# Design review: a minibinder for a YokE-like PH domain

The target is a YokE-like PH domain-containing protein from Lactobacillales: MEIIEDLKSQISFFGFEMTDTDSLIALDKGEQNFVLFWAKDGFVLFETSKEGVWRANRPIVIPSNRIQKVSFEKRLLGNPKLILQYLDKEETFVVPMKCRFHQNQKTEVKKFINTIEGLKG

The starting design is a 66-residue minibinder: MKKTADMTDEEALEQFRKKFPNIFKYQEKKYGKGNKKALADLFRKLFDGFVDAFDEVYEADRKAAQ

Computed backbone of the complex, before any changes:
């Protein structure tokens, strides 16, 4: 079991409802690395090392009613971008379609895109 | 949500292994097998960080609903 799966199990313990539409996704922002857990109750963002090891700092937890915008920018070449607006700020991440510490990354990203484009309920 | 203030080092280590088994294995290699206090304190920090982050969300939602 991969290191980032430990994070998912604890988010459930703290009360986020787990469903089939949840996504666990590695993200990059410059030299910083993150793991995003996306659920209908909100999202949780963990800062990690390049190897996916959580830095054991305080995670960012944003409930759904505090999320202002989520969008996915497909690119002709290269990895797509994720844009998150929350708490009156906007962050842009690069979404690697392949990730050595997260073998399901591609599948999780595809599921996430379907979810945020409103194709499932 | 209840923080780790009342946990002994032994209890914190047990919870670290149960709740974050893969993180525990990685950090044990970093700190060394005999450094139980450092590992227990690391668990307290990361678990209490979870508690703080989720409790803060709950309080903010309550105030916003007023």

The site combines a helical stretch of the target (I3, D6, Q10, F13, F14), a loop (V53 to P59) and strand residues F46, V61 and P63. Binder residues 19 to 26 lie along the helical stretch, hydrogen bonding to target D6 and Q10. The binder's third helix covers the nonpolar surface with L46, F47, F50 and F54, and its E56 forms a salt bridge with target R58.

Every structure and binding effect here is computed rather than measured. All substitutions are in the binder and are made on the current lead, initially the starting design.

## K19E, F20N and F50A

According to the prediction, this candidate binds worse than the current lead. Binder K19 and F20 originally rest on target Q10, while F50 lies against target Q10, I11, F14, F46 and W54. The variant cannot be placed reliably. Losing two aromatic rings plausibly costs nonpolar contact, but the three effects cannot be separated.

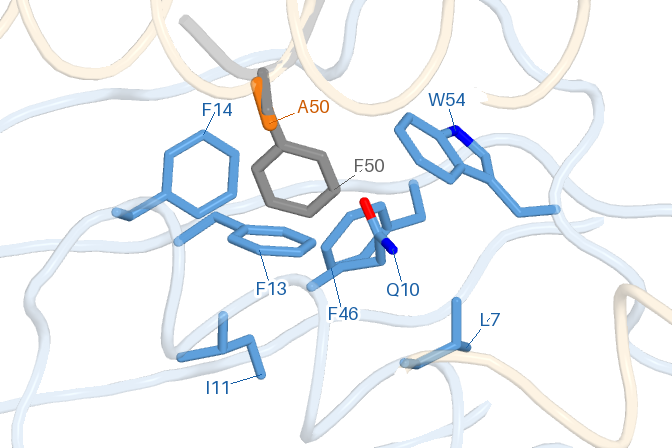
F50A beside target F14, F46 and W54, with the old side chain gray, the new one orange and target residues blue. Only one of the repeated predictions is pictured each time, with dashes for its possible hydrogen bonds; the text goes by what most predictions agree on, which may be fewer bonds.

## F54W and A60W

Together, these third-helix substitutions sharply reduce predicted affinity. In the lead, binder F54 sits against target F14, F16 and V61, and A60 only grazes target R66. Either tryptophan may be too bulky, though no dependable pose emerges to confirm it.

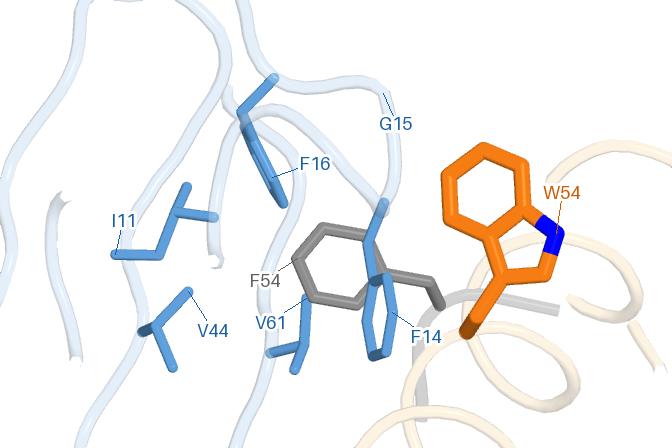
F54W near target I11, F14, F16 and V61.

## P21H, Q27I and A60R

With these substitutions, the binder is expected to bind much more loosely. Binder P21 normally touches target D6, whereas Q27 and A60 scarcely reach target V53 and R66, respectively. The new pose is uncertain. Removing the proline or putting arginine near target R66 could each be responsible.

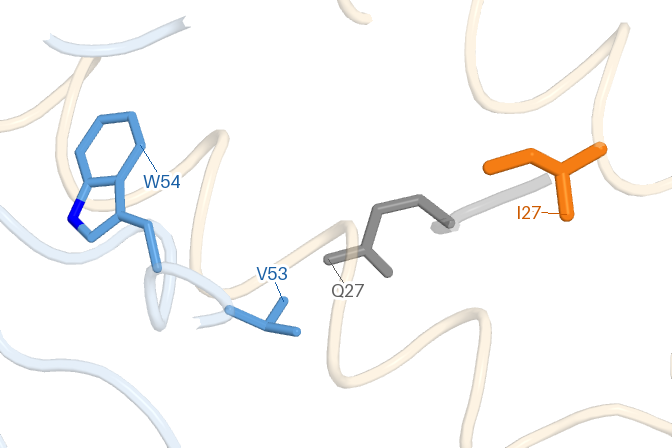
Q27I near target V53 and W54, with the variant overlaid on the earlier pose.

## F50E

The F50E variant is predicted to bind about as well as the current lead, which stays. However, the binder docks differently, and E50 keeps no stable contact with the target. The tie therefore does not show that the nonpolar patch accepts a charge.

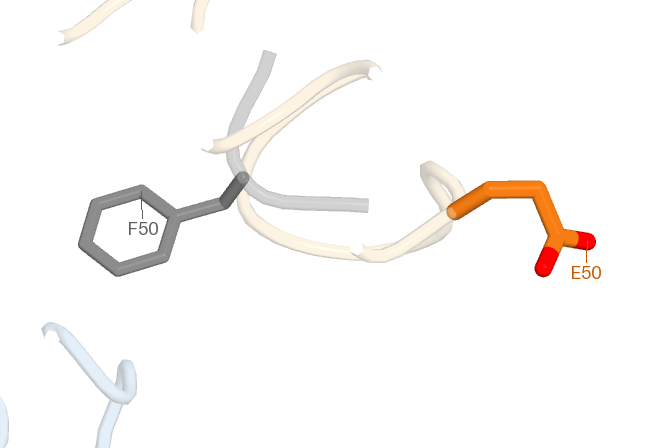
F50E with the old binder overlaid on the new pose, and no target residue close enough to draw.

## M1L and F50Y

This pair reduces predicted affinity. In the lead, both binder M1, in the terminal loop, and F50 touch target F14. Tyrosine may put a hydroxyl where it lacks a partner, but the pose is unreliable and M1L could also contribute.

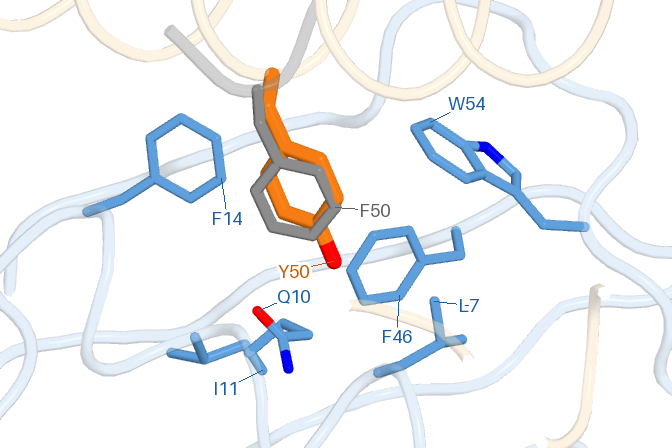
F50Y among target L7, Q10, I11, F14, F46 and W54.

## Y26W

With Y26W in its second helix, the binder is expected to bind as before. The larger ring meets the same target residues, I3 and V53, while binder N22 trades contact with target M1 for a hydrogen bond to the backbone of target E2. Extra bulk brings no evident gain, and the lead keeps tyrosine.

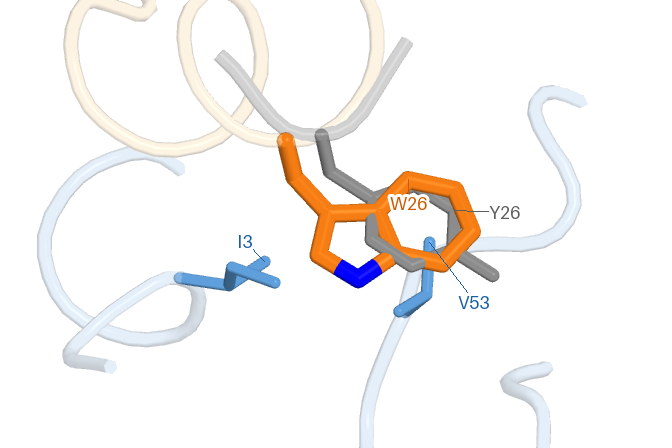
Y26W beside target I3 and V53.

## P21V

The prediction has the P21V variant binding far worse than the current lead. Binder P21 touches only target D6, which hardly explains so large a loss, and the variant has no trustworthy pose. Proline may shape the start of the second helix, positioning binder N22 and I23 to hydrogen bond with target D6. That would also fit the candidate containing P21H.

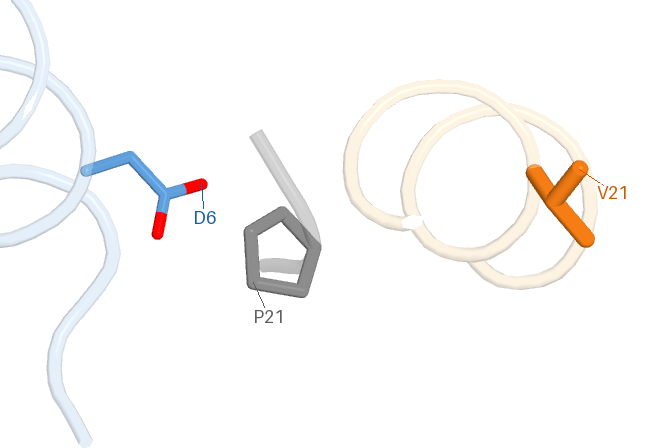
P21V beside target D6, with the variant overlaid on the earlier pose.

## F50W

The F50W substitution is roughly neutral for predicted affinity, so the lead stands. Tryptophan keeps the phenylalanine's contacts and also reaches target L7 and P59. Touching more of the target does not by itself improve the design.

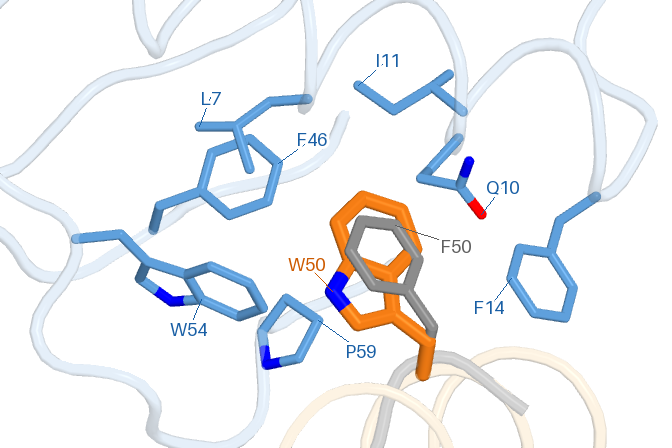
F50W among target L7, F14, F46, W54 and P59.

## F50L

Once F50L is adopted, the binder is expected to bind more tightly, and this becomes the current lead. Leucine retains target F14, F46 and W54 but gives up Q10 and I11. A smaller, flexible nonpolar side chain may fit among these target rings more comfortably than another ring does.

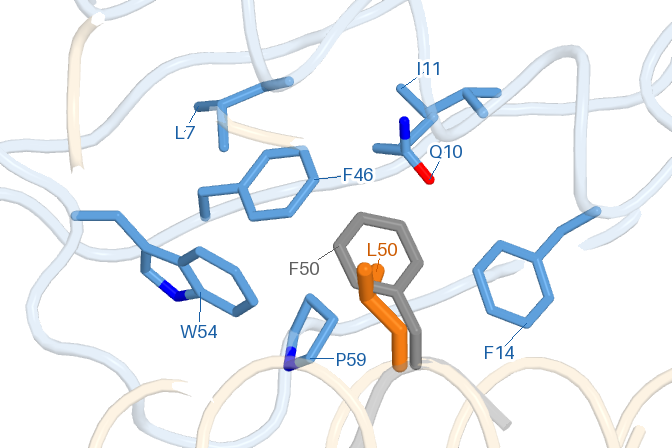
F50L among target Q10, I11, F14, F46 and W54.

## K19S and G49S

According to the prediction, this candidate binds better than the current lead, and both substitutions carry forward. Binder S19, in the first helix, keeps the backbone hydrogen bond to target Q10 but loses the lysine's packing. Binder G49 only skims target R58 and P59, whereas S49 rests on target W54 and hydrogen bonds to the backbone of target A56. Binder L50 also picks up target Q10, while A53 loses target V61. The new hydrogen bond is a plausible cause, though neither serine is tested alone.

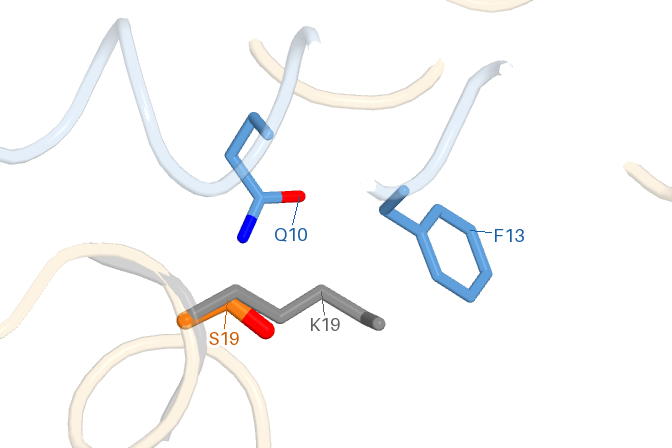
K19S near target Q10 and F13.

## I23L, F47P and F54I

This combination greatly reduces predicted affinity. In the lead, binder I23 contacts target D6, F47 touches target F14, and F54 meets target I11, F14, F16 and V61. No credible pose remains. Proline within the third helix is a natural suspect because it interrupts backbone hydrogen bonding, but the other changes may matter too.

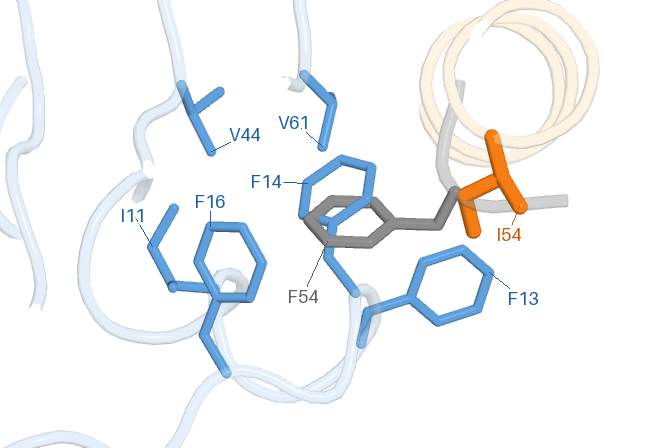
F54I near target I11, F14, F16 and V61.

## N22Q and Y26A

With N22Q and Y26A, the binder is expected to bind much as before, and neither is kept. Binder Q22 preserves the packing and backbone hydrogen bond to target D6 but loses the side-chain bond. Binder A26 leaves target V53 and hardly reaches I3. The lost interactions appear dispensable here.

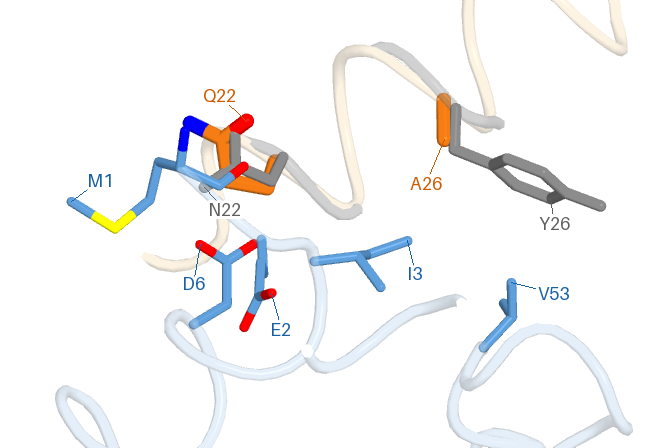
N22Q and Y26A near target M1, E2, I3, D6 and V53.

## N22L and L50W

This candidate is predicted to bind far worse than the current lead. Binder L22 loses target E2 and the side-chain hydrogen bond to target D6. Binder W50 adds target I11 and P59, but S49 no longer bonds to target A56. Tryptophan may displace the neighboring serine, or leucine may sit poorly beside an acidic residue; the pair does not distinguish these.

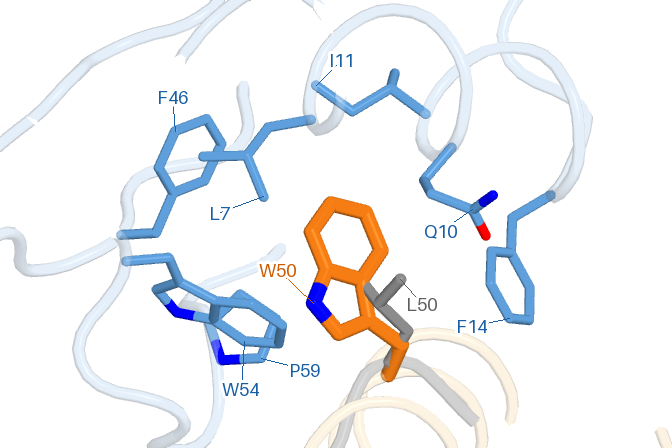
L50W among target I11, F14, F46, W54 and P59.

## L50E

The L50E substitution sharply reduces predicted affinity. Leucine lies against target Q10, F14, F46 and W54, whereas the glutamate variant has no reliable pose. Burying a charge among those rings is probably costly, consistent with glutamate failing to occupy this patch in F50E.

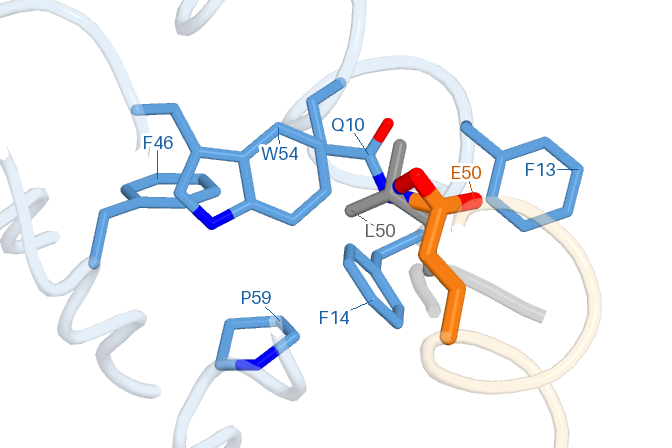
L50E among target Q10, F14, F46 and W54.

## M1H, S19R and F54Y

Once these substitutions are adopted, the binder is expected to bind more tightly, making this the current lead. Binder H1 touches target F13 where methionine touched F14, and R19 keeps the backbone hydrogen bond to target Q10. Binder Y54 leaves target I11, F16 and V61 to lie against F13 and F14.

The third helix's other contacts shift too: L50 exchanges target F46 for F13, A53 gains target F14 as F47 and V51 lose it, and S49 reaches target N57. Closer engagement of target F13 may explain the gain, but no single substitution can take credit.

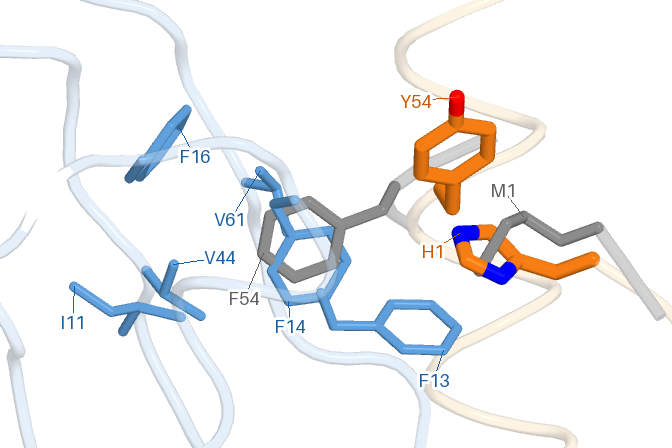
F54Y and M1H, with target F13, F14, F16 and V61 drawn.

## F16L, N22G and E59G

According to the prediction, this candidate binds about the same as the current lead, and it is not kept. Binder positions 16 and 59 make no stable target contact before or after. Binder G22 retains only the backbone hydrogen bond to target D6, and P21 loses its contact there. Binder I23 gains target I3 and W54, and Y58 gains target F14, possibly compensating.

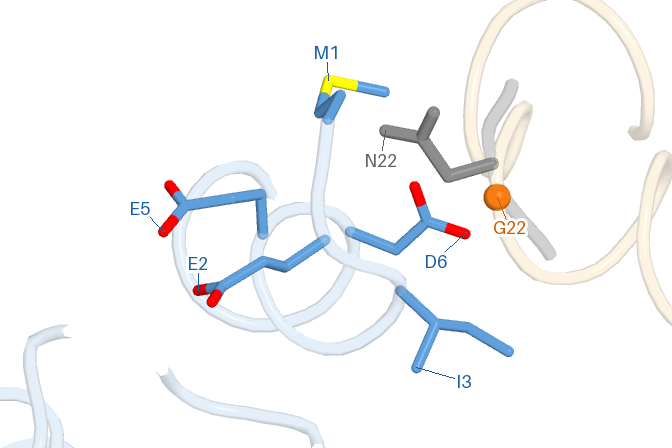
N22G near target M1, E2, I3, E5 and D6.

## The resulting design

The best design carries M1H, K19R, G49S, F50L and F54Y: HKKTADMTDEEALEQFRKRFPNIFKYQEKKYGKGNKKALADLFRKLFDSLVDAYDEVYEADRKAAQ

It is predicted to bind far better than the starting design, with a confidently modelled interface.

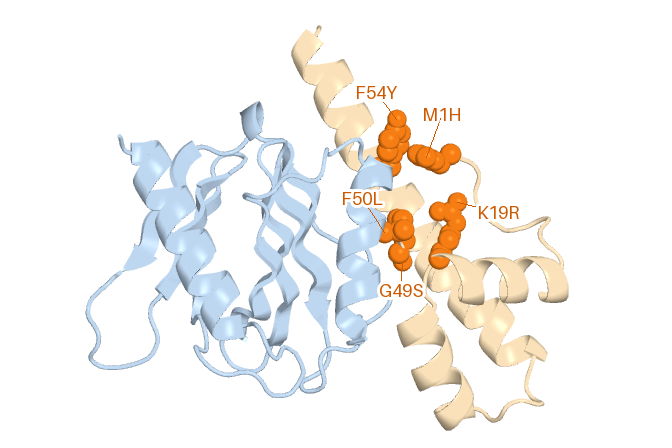
The final complex, with the target pale blue, the binder pale orange and side chains that differ from the start as orange spheres.

## What this target wants

The predictions favor an intact third helix laid across target F13, F14 and W54. The clearest preference is at binder position 50, for a medium-sized nonpolar side chain: leucine improves on phenylalanine, tryptophan offers no gain, and glutamate is best avoided. They also favor a small hydrogen-bonding serine at 49, facing the backbone of target A56, and tyrosine at 54 with histidine at 1, facing target F13, although these are supported only in combinations. Binder L46 against target W54, V57 against target V61 and P63, and the E56 salt bridge to target R58 persist but are untested.

Along the target's helical stretch, the predictions favor keeping binder P21 and the backbone hydrogen bonds from position 19 to target Q10 and from 22 and 23 to target D6. Side chains at 19, 22 and 26 are more forgiving, though K19E and N22L each occur in a candidate with lower predicted affinity. Proline within the third helix, and tryptophan at 54 or large residues at 60, warrant similar caution.